Q: The target is a PepSY domain-containing protein from Betaproteobacteria: MTEEECVRIAENYLSSHTIEHTRPGRIQRKENARWEAVFLIPEARDPSLAVVDPPDVRVWVTLRNGEVEWIHQM

The starting nanobody, numbered sequentially along its chain, is: QVQLVESGGGLVQAGGSLRLSCAASGFTGSILSMRWYRQAPGKEREWVAAIFVKIGSTYYADSVKGRFTISRDNAKNTVYLQMNSLKPEDTAVYYCNVWEEESEYEFGEYWGQGTQVTVSA

Backbone model:
Amino acid sequence: MTEEECVRIAENYLSSHTIEHTRPGRIQRKENARWEAVFLIPEARDPSLAVVDPPDVRVWVTLRNGEVEWIHQM
Amino acid sequence: QVQLVESGGGLVQAGGSLRLSCAASGFTGSILSMRWYRQAPGKEREWVAAIFVKIGSTYYADSVKGRFTISRDNAKNTVYLQMNSLKPEDTAVYYCNVWEEESEYEFGEYWGQGTQVTVSA
């Protein structure tokens, strides 16, 4: 199991659900059966915006079956 | 006893093609996913491609996308890797990997013994 595989699964989920994100994605947390993939959104890449904590989208990827759970921002 | 047997490796010239097979047997439950990994001498094992059974989705490492195709035969529990436009950098031992759901909340991960692929310049 590699970070590249996890990022590719997460990218496909975000694209197929029309959830805006930018490359590259990264893996932030690794739990026993799932990894957290993180992608900045397009607004986070705009240098004209003053953003202290750049907004992102995050998903859990379950390694054995490729299922993806979107982590909804509160 | 679960067994994974890879075949189809060999020596091929750059630009050529090979088709790897992984025959899976001895499973008592449902196959969740099947993957190919590879390991070149002195390097860590790296992911190549994956296929997920329930969703039917396929994924590829950037280094092989557009050249390699993963597929499976649902009736035979066999996964394939069609490898086109081969490069010397593809030289490695290729391993099959399978995840099974043996029963509710019980999972198994299995590895094959590997098949050598050598791509000459």
């Amino acid at each position: 199991m590699t970070e590249e595989e996890c990022v590719r699964i997460a990218e496909n989920y975000l694209s197929s659900h029309t959830i805006e994100h930018t490359r590259p994605g990264r893996i932030q947390r690794k739990e026993n059966a799932r990894w957290e993939a993180v992608f900045l959104i397009p607004e986070a890449r705009d240098p004209s915006l003053a953003v202290v904590d750049p907004p992102d989208v995050r998903v859990w990827v379950t390694l054995r079956n490729g299922e993806v759970e979107w982590i909804h921002q509160m | 006893q679960v067994q994974l047997v890879e075949s189809g490796g060999g020596l091929v010239q750059a630009g050529g093609s090979l088709r790897l097979s992984c025959a899976a047997s001895g499973f008592t439950g449902s196959i969740l996913s099947m993957r190919w990994y590879r390991q070149a001498p002195g390097k860590e094992r790296e992911w190549v491609a994956a296929i997920f059974v329930k969703i039917g989705s396929t994924y590829y490492a950037d280094s092989v996308k557009g050249r390699f195709t993963i597929s499976r035969d649902n009736a035979k529990n066999t996964v394939y890797l069609q490898m086109n436009s081969l490069k010397p950098e593809d030289t490695a031992v290729y391993y099959c990997n399978v995840w099974e759901e043996e029963s509710e909340y019980e999972f198994g991960e299995y590895w094959g013994q590997g098949t050598q692929v050598t791509v000459s310049a």

A: All structures and outcomes here are computed predictions, unchecked by experiment.

Q: In the binder, I55 in CDR2 grazes target N65 and G66, and F107 in CDR3 rests against target R64. Does binding get worse or better with I55->V and F107->L?

A: Much worse, the prediction says, with no reliable pose. Both side chains shrink, possibly costing packing, but their effects cannot be separated. The starting design remains the running best.

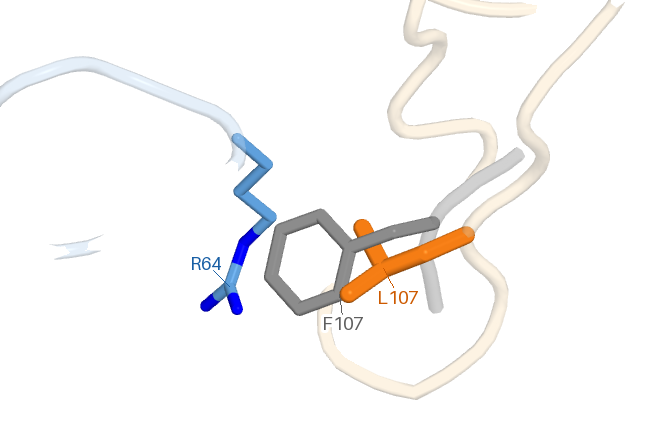
F107->L beside target R64, with the old side chain gray, the new one orange and target residues blue. Throughout, dashed lines are the polar contacts of just the one model drawn; a bond that most other predictions lack is treated as absent in the text.

Q: Binder L32 in CDR1 also lies against target R64. Is L32->F bad news for binding?

A: Yes, predicted binding suffers badly, and no convincing complex forms. A rigid aromatic ring may be too bulky here. Leucine stays.

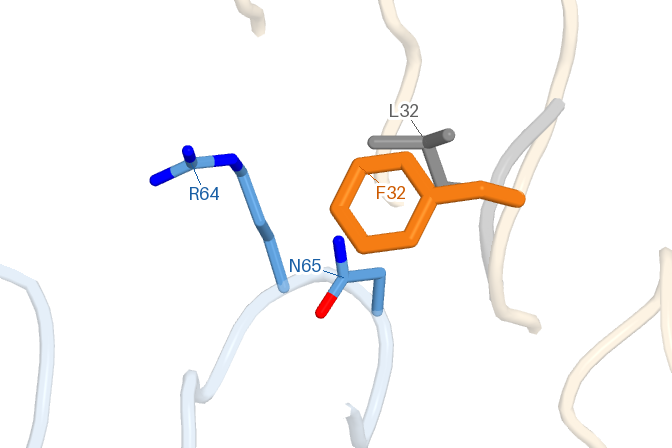
L32->F, overlaid on the earlier pose, near target R64 and N65.

Q: Binder S33 hydrogen-bonds to the backbone of target R64, while K54 has no steady partner. What do S33->Q and K54->R do to affinity?

A: They sharply reduce predicted affinity and leave the pose uncertain. Glutamine may be too long for serine's place, though the arginine could also be responsible. Neither is kept.

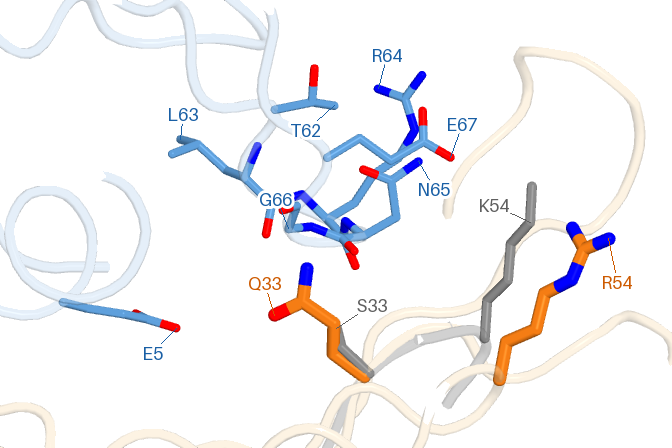
S33->Q and K54->R, overlaid on the earlier pose, near target E5 and T62 through E67.

Q: Binder W99 in CDR3 leans on target R64, and I55 only skims the target. Do I55->L and W99->A make a better binder?

A: No, it is predicted to be about the same. L55 brushes target N65 and E67, A99 has no steady contact, and binder S33, R35 and Y37 lose hydrogen bonds to the target backbone. The tryptophan seems dispensable, unless leucine compensates. The running best is unchanged.

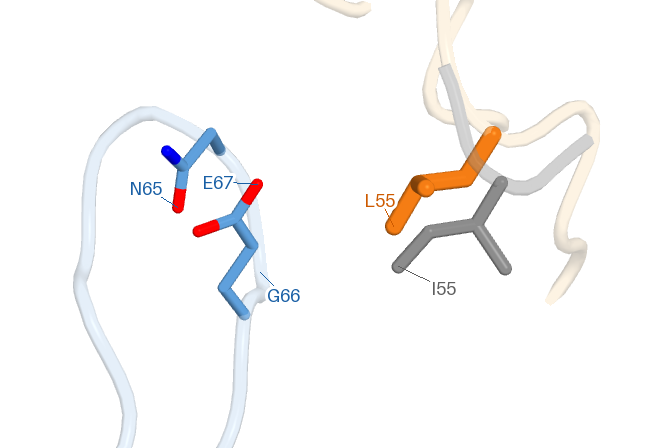
I55->L near target N65, G66 and E67.

Q: Binder Y59 in CDR2 covers R8, I9 and N12 on a target helix and hydrogen-bonds to N12, while K54 lacks a partner. Does K54->E with Y59->V enhance binding?

A: Yes, it enhances predicted binding, and this becomes the running best. V59 touches the same three residues without the hydrogen bond, so a compact hydrophobic group may suffice. E54 sits near the like-charged target E67, hardly an obvious benefit. This round cannot credit either replacement alone.

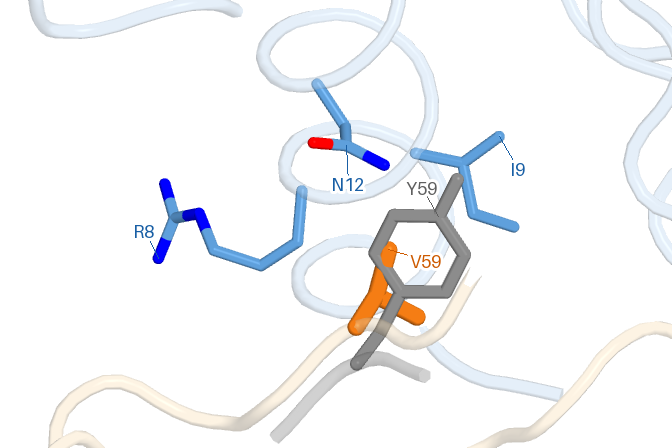
Y59->V against target R8, I9 and N12.

Q: Would L32->I, at the binder leucine touching target R64, compromise the hold?

A: Unlikely; the modelled hold tightens, so I32 joins E54 and V59 in the running best. It still meets R64, while binder E54 gains a salt bridge to R64 and F52 adds packing on target M1 and R64. Binder S33 and R35 lose their bonds to the target backbone, and V59 leaves N12. Branching nearer the backbone may settle the binder slightly differently around R64.

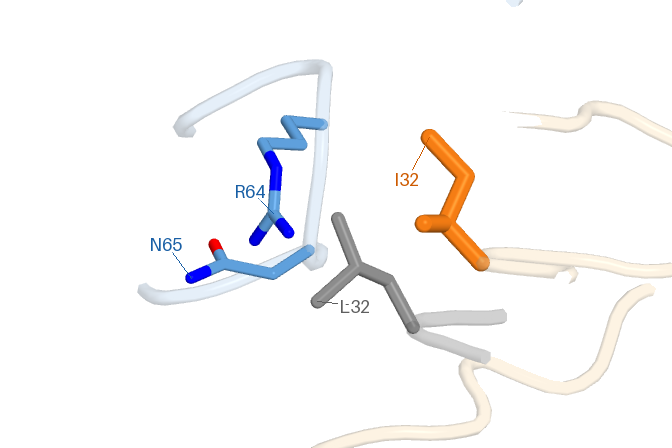
L32->I beside target R64 and N65.

Q: Binder I55 now sits against target E67. Is binding worse or better with I55->Y?

A: Worse, most likely, so isoleucine stays. Y55 finds no steady contact. The S33 and R35 backbone bonds return, but the E54 salt bridge and the added F52 packing go, suggesting the ring disturbs the fit around target R64.

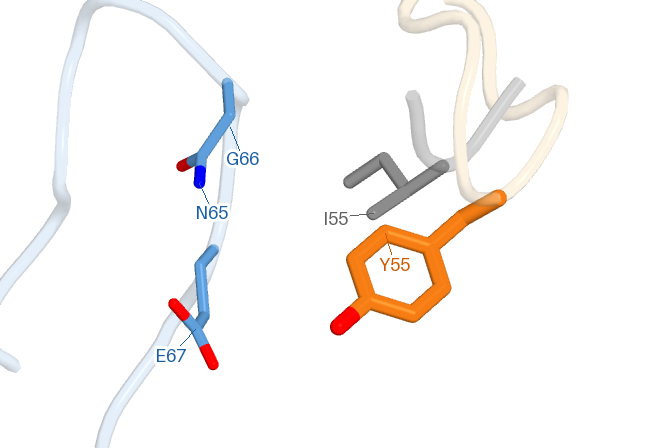
I55->Y near target N65, G66 and E67.

Q: Binder I55 touches target E67, and V59 touches target R8 and I9. Are I55->V and V59->N bad news?

A: Yes, predicted binding falls steeply, with no dependable pose, and both are dropped. One shortens a hydrophobic side chain and the other puts a polar amide beside I9; either could be costly.

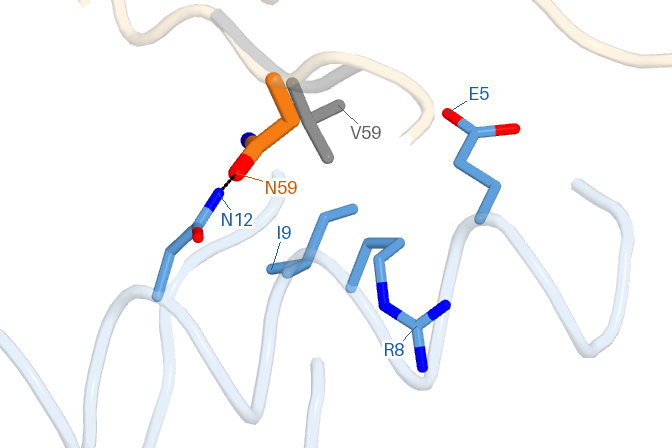
V59->N near target E5, R8, I9 and N12.

Q: With those same contacts to start from, what do I55->F and V59->Y do to affinity?

A: They greatly reduce computed affinity and are set aside. F55 packs against target N65 and E67, while Y59 meets I9 and N12 but not R8. Two rings may crowd the interface, though the contacts give no clear explanation.

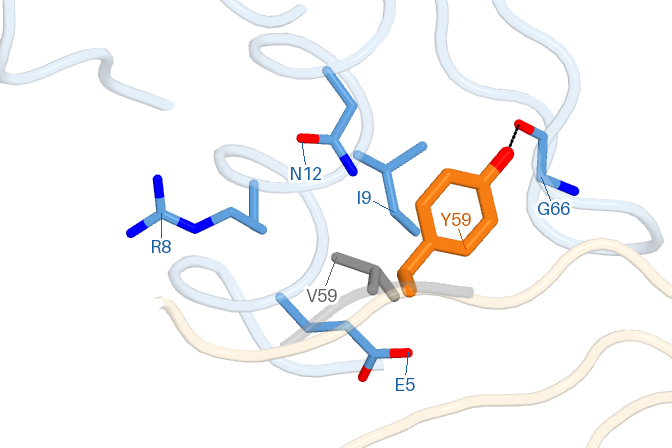
V59->Y near target E5, R8, I9, N12 and G66.

Q: Binder I32 touches target R64, and R35 in CDR1 forms a salt bridge with target E5. Do I32->L and R35->V make a better binder?

A: No, a far worse one in the prediction, without a credible pose. Leucine undoes an earlier gain, and valine cannot pair with E5's charge, so both probably contribute. Neither carries forward.

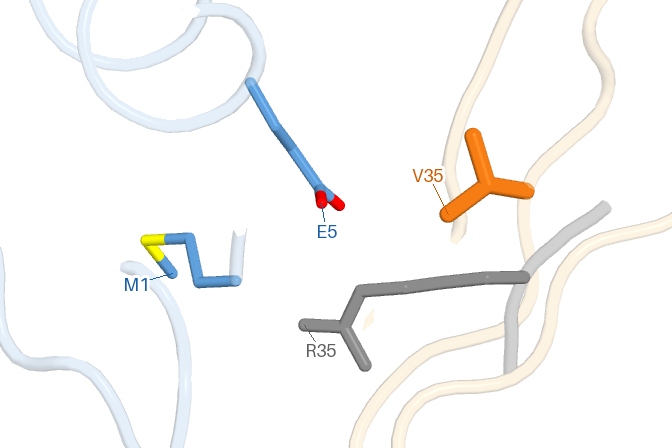
R35->V near target M1 and E5.

Q: Does V59->L, where the binder meets target R8 and I9, enhance binding?

A: No, it strongly reduces predicted binding, and no trustworthy pose emerges. Leucine is hydrophobic too, so its extra length or different branching is the likely problem. Valine stays.

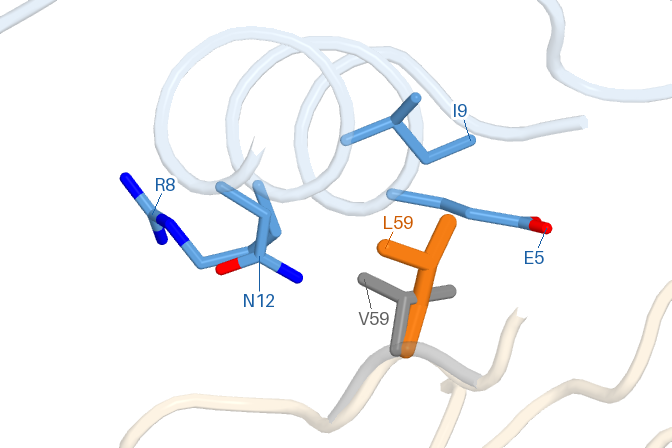
V59->L, overlaid on the earlier pose, near target E5, R8, I9 and N12.

Q: Binder I55 contacts target E67, while E106 in CDR3 has no steady contact. Would I55->L with E106->L compromise the hold?

A: Yes, severely, by the prediction, so neither is kept. L55 lies against target N65 and E67, L106 stays unengaged, and binder D62 comes near the like-charged target E11. That repulsion might matter, but the contacts hardly explain so large a drop.

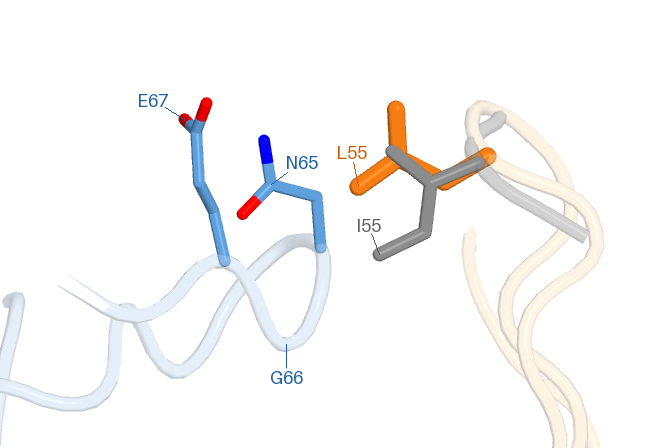
I55->L near target N65, G66 and E67.

Q: Is binding worse or better with I32->T, at the binder's contact with target R64?

A: Much worse, most likely, and isoleucine stays. T32 hydrogen-bonds to the R64 backbone and touches target N65, and the S33 and R35 backbone bonds return. But the E54 salt bridge and added F52 packing disappear. Threonine branches like isoleucine, so hydrophobic bulk apparently matters as well.

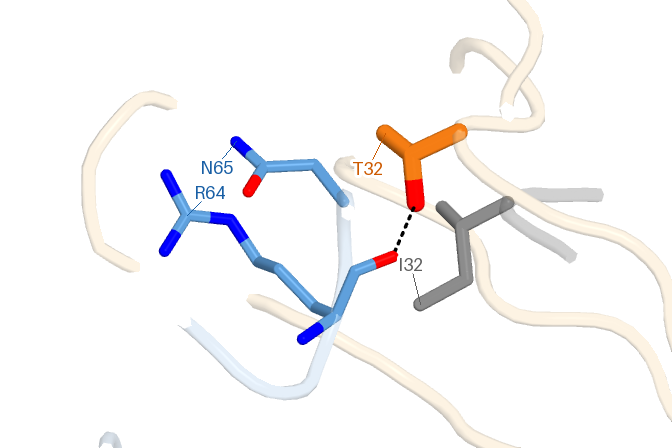
I32->T beside target R64 and N65.

Q: Binder V59 rests on target R8 and I9. Is V59->H bad news?

A: Yes, predicted binding suffers heavily, so it is discarded. H59 touches I9 and hydrogen-bonds to target N12 but loses R8, and binder D62 approaches target E11. The new bond seemingly cannot make up for valine's fit.

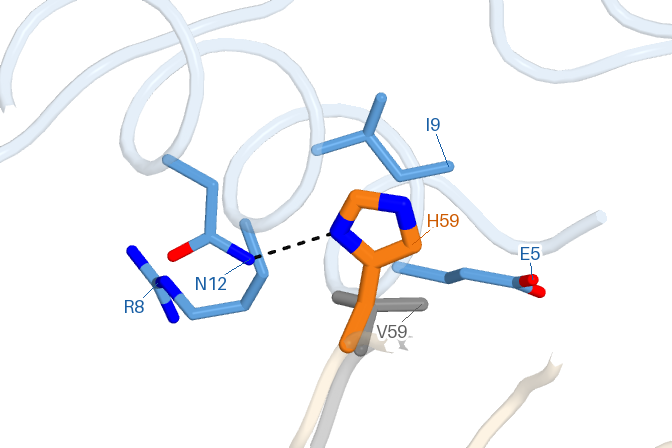
V59->H near target E5, R8, I9 and N12.

Q: What does V59->Y alone do to affinity, replacing that same packing on R8 and I9?

A: It cuts predicted affinity drastically, with no settled pose. The starting design accommodated tyrosine, but alongside I32 and E54 the ring seems to fit poorly. Valine is retained.

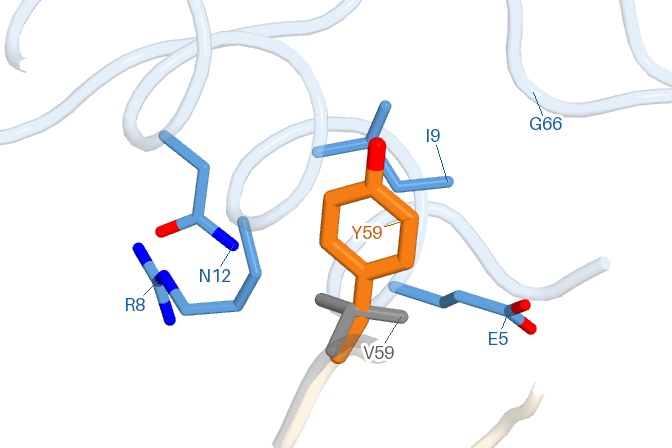
V59->Y, overlaid on the earlier pose, near target E5, R8, I9, N12 and G66.

Q: Binder I55 touches target E67, and F107 touches target R64. Do I55->P and F107->Y make a better binder?

A: No, a worse one, as modelled, and neither is adopted. P55 has no steady contact. Y107 keeps its packing and adds a hydrogen bond to R64, but binder E54 and E101 both lose salt bridges to that arginine. Proline may distort CDR2, or the hydroxyl may compete for R64.

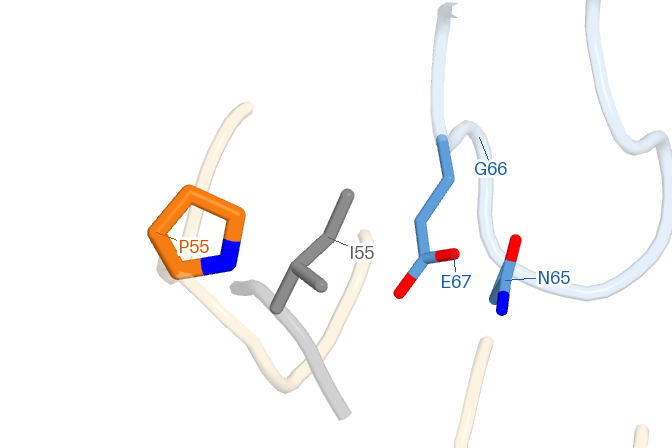
I55->P near target N65, G66 and E67.

Q: Binder F52 in CDR2 spans target M1, I9, R64, N65 and G66. Does F52->S enhance binding?

A: No, predicted binding plunges and the pose becomes unreliable. Small, polar serine probably leaves a gap where the ring bridged the target's helix and loop. Phenylalanine stays.

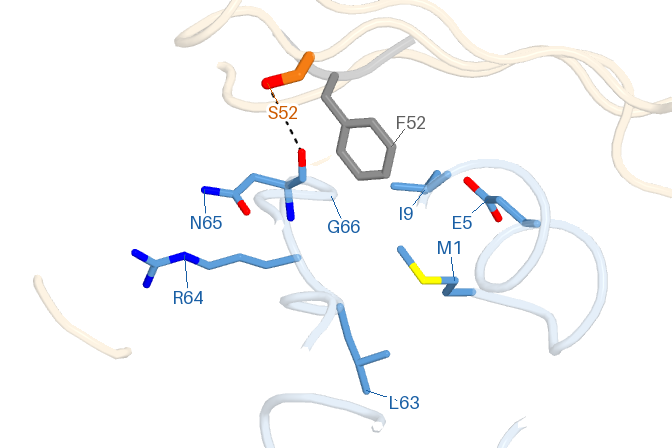
F52->S near target M1, E5, I9 and L63 through G66.

Q: Would V59->N by itself, at the binder's contact with target R8 and I9, compromise the hold?

A: Yes, the prediction weakens greatly and offers no convincing pose. This replacement is damaging even without I55->V, probably because an amide suits hydrophobic I9 poorly. It is dropped.

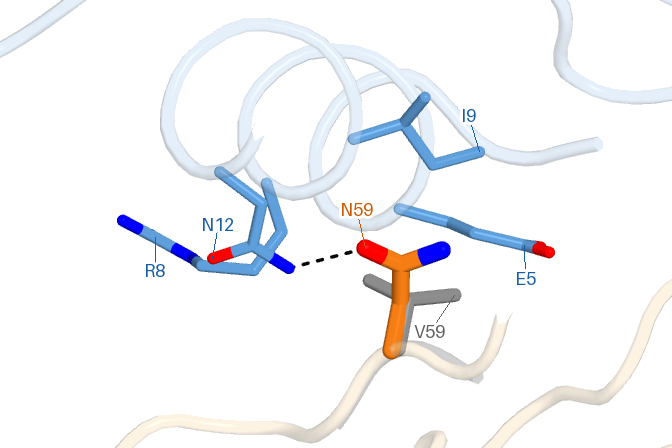
V59->N near target E5, R8, I9 and N12.

Q: Binder R35 pairs with target E5, and F107 lies against target R64. Is binding worse or better with R35->K and F107->Y?

A: Worse, most likely, so neither is kept. K35 preserves the salt bridge and Y107 the packing, but R64 loses its contact with binder F52 and its salt bridges with E54 and E101. Both Y107 variants lose those bridges, which points toward the tyrosine without isolating it.

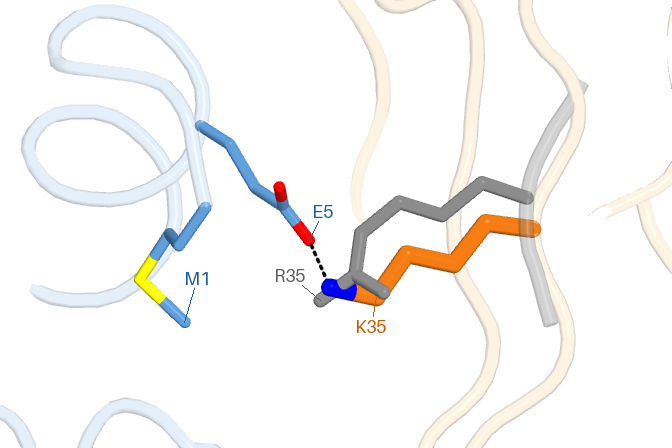
R35->K near target M1 and E5.

Q: Which design is best overall?

A: The one carrying L32->I, K54->E and Y59->V. It is predicted to bind far better than the start, with moderate confidence in the interface. Its sequence is: QVQLVESGGGLVQAGGSLRLSCAASGFTGSIISMRWYRQAPGKEREWVAAIFVEIGSTVYADSVKGRFTISRDNAKNTVYLQMNSLKPEDTAVYYCNVWEEESEYEFGEYWGQGTQVTVSA

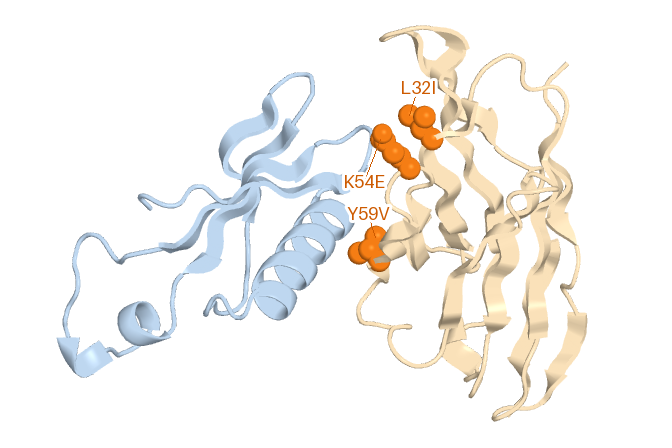
The final complex, target pale blue and binder pale orange, with side chains that differ from the start as orange spheres.

Q: What does this target want from a binder?

A: The predictions favor surrounding R64, in a target loop, with hydrophobic packing from binder I32, F52 and F107 and negative charge from E54 and E101. The large F52 ring also links that loop to target I9, while binder I55 rests on target E67.

Along the target helix, they favor compact, hydrophobic V59 against R8 and I9, and a positive side chain at binder 35 facing E5. The binder's framework contributes too, although it was never varied: W47 covers target E4, E5 and R8, and D62 forms salt bridges with target R8 and R23.

They disfavor phenylalanine or threonine at binder 32, serine at 52, tyrosine at 55, and longer, aromatic or polar side chains at 59. Extra hydrogen bonds are no reason to give up the packing and salt bridges around target R64, since variants making that trade are predicted to bind less well.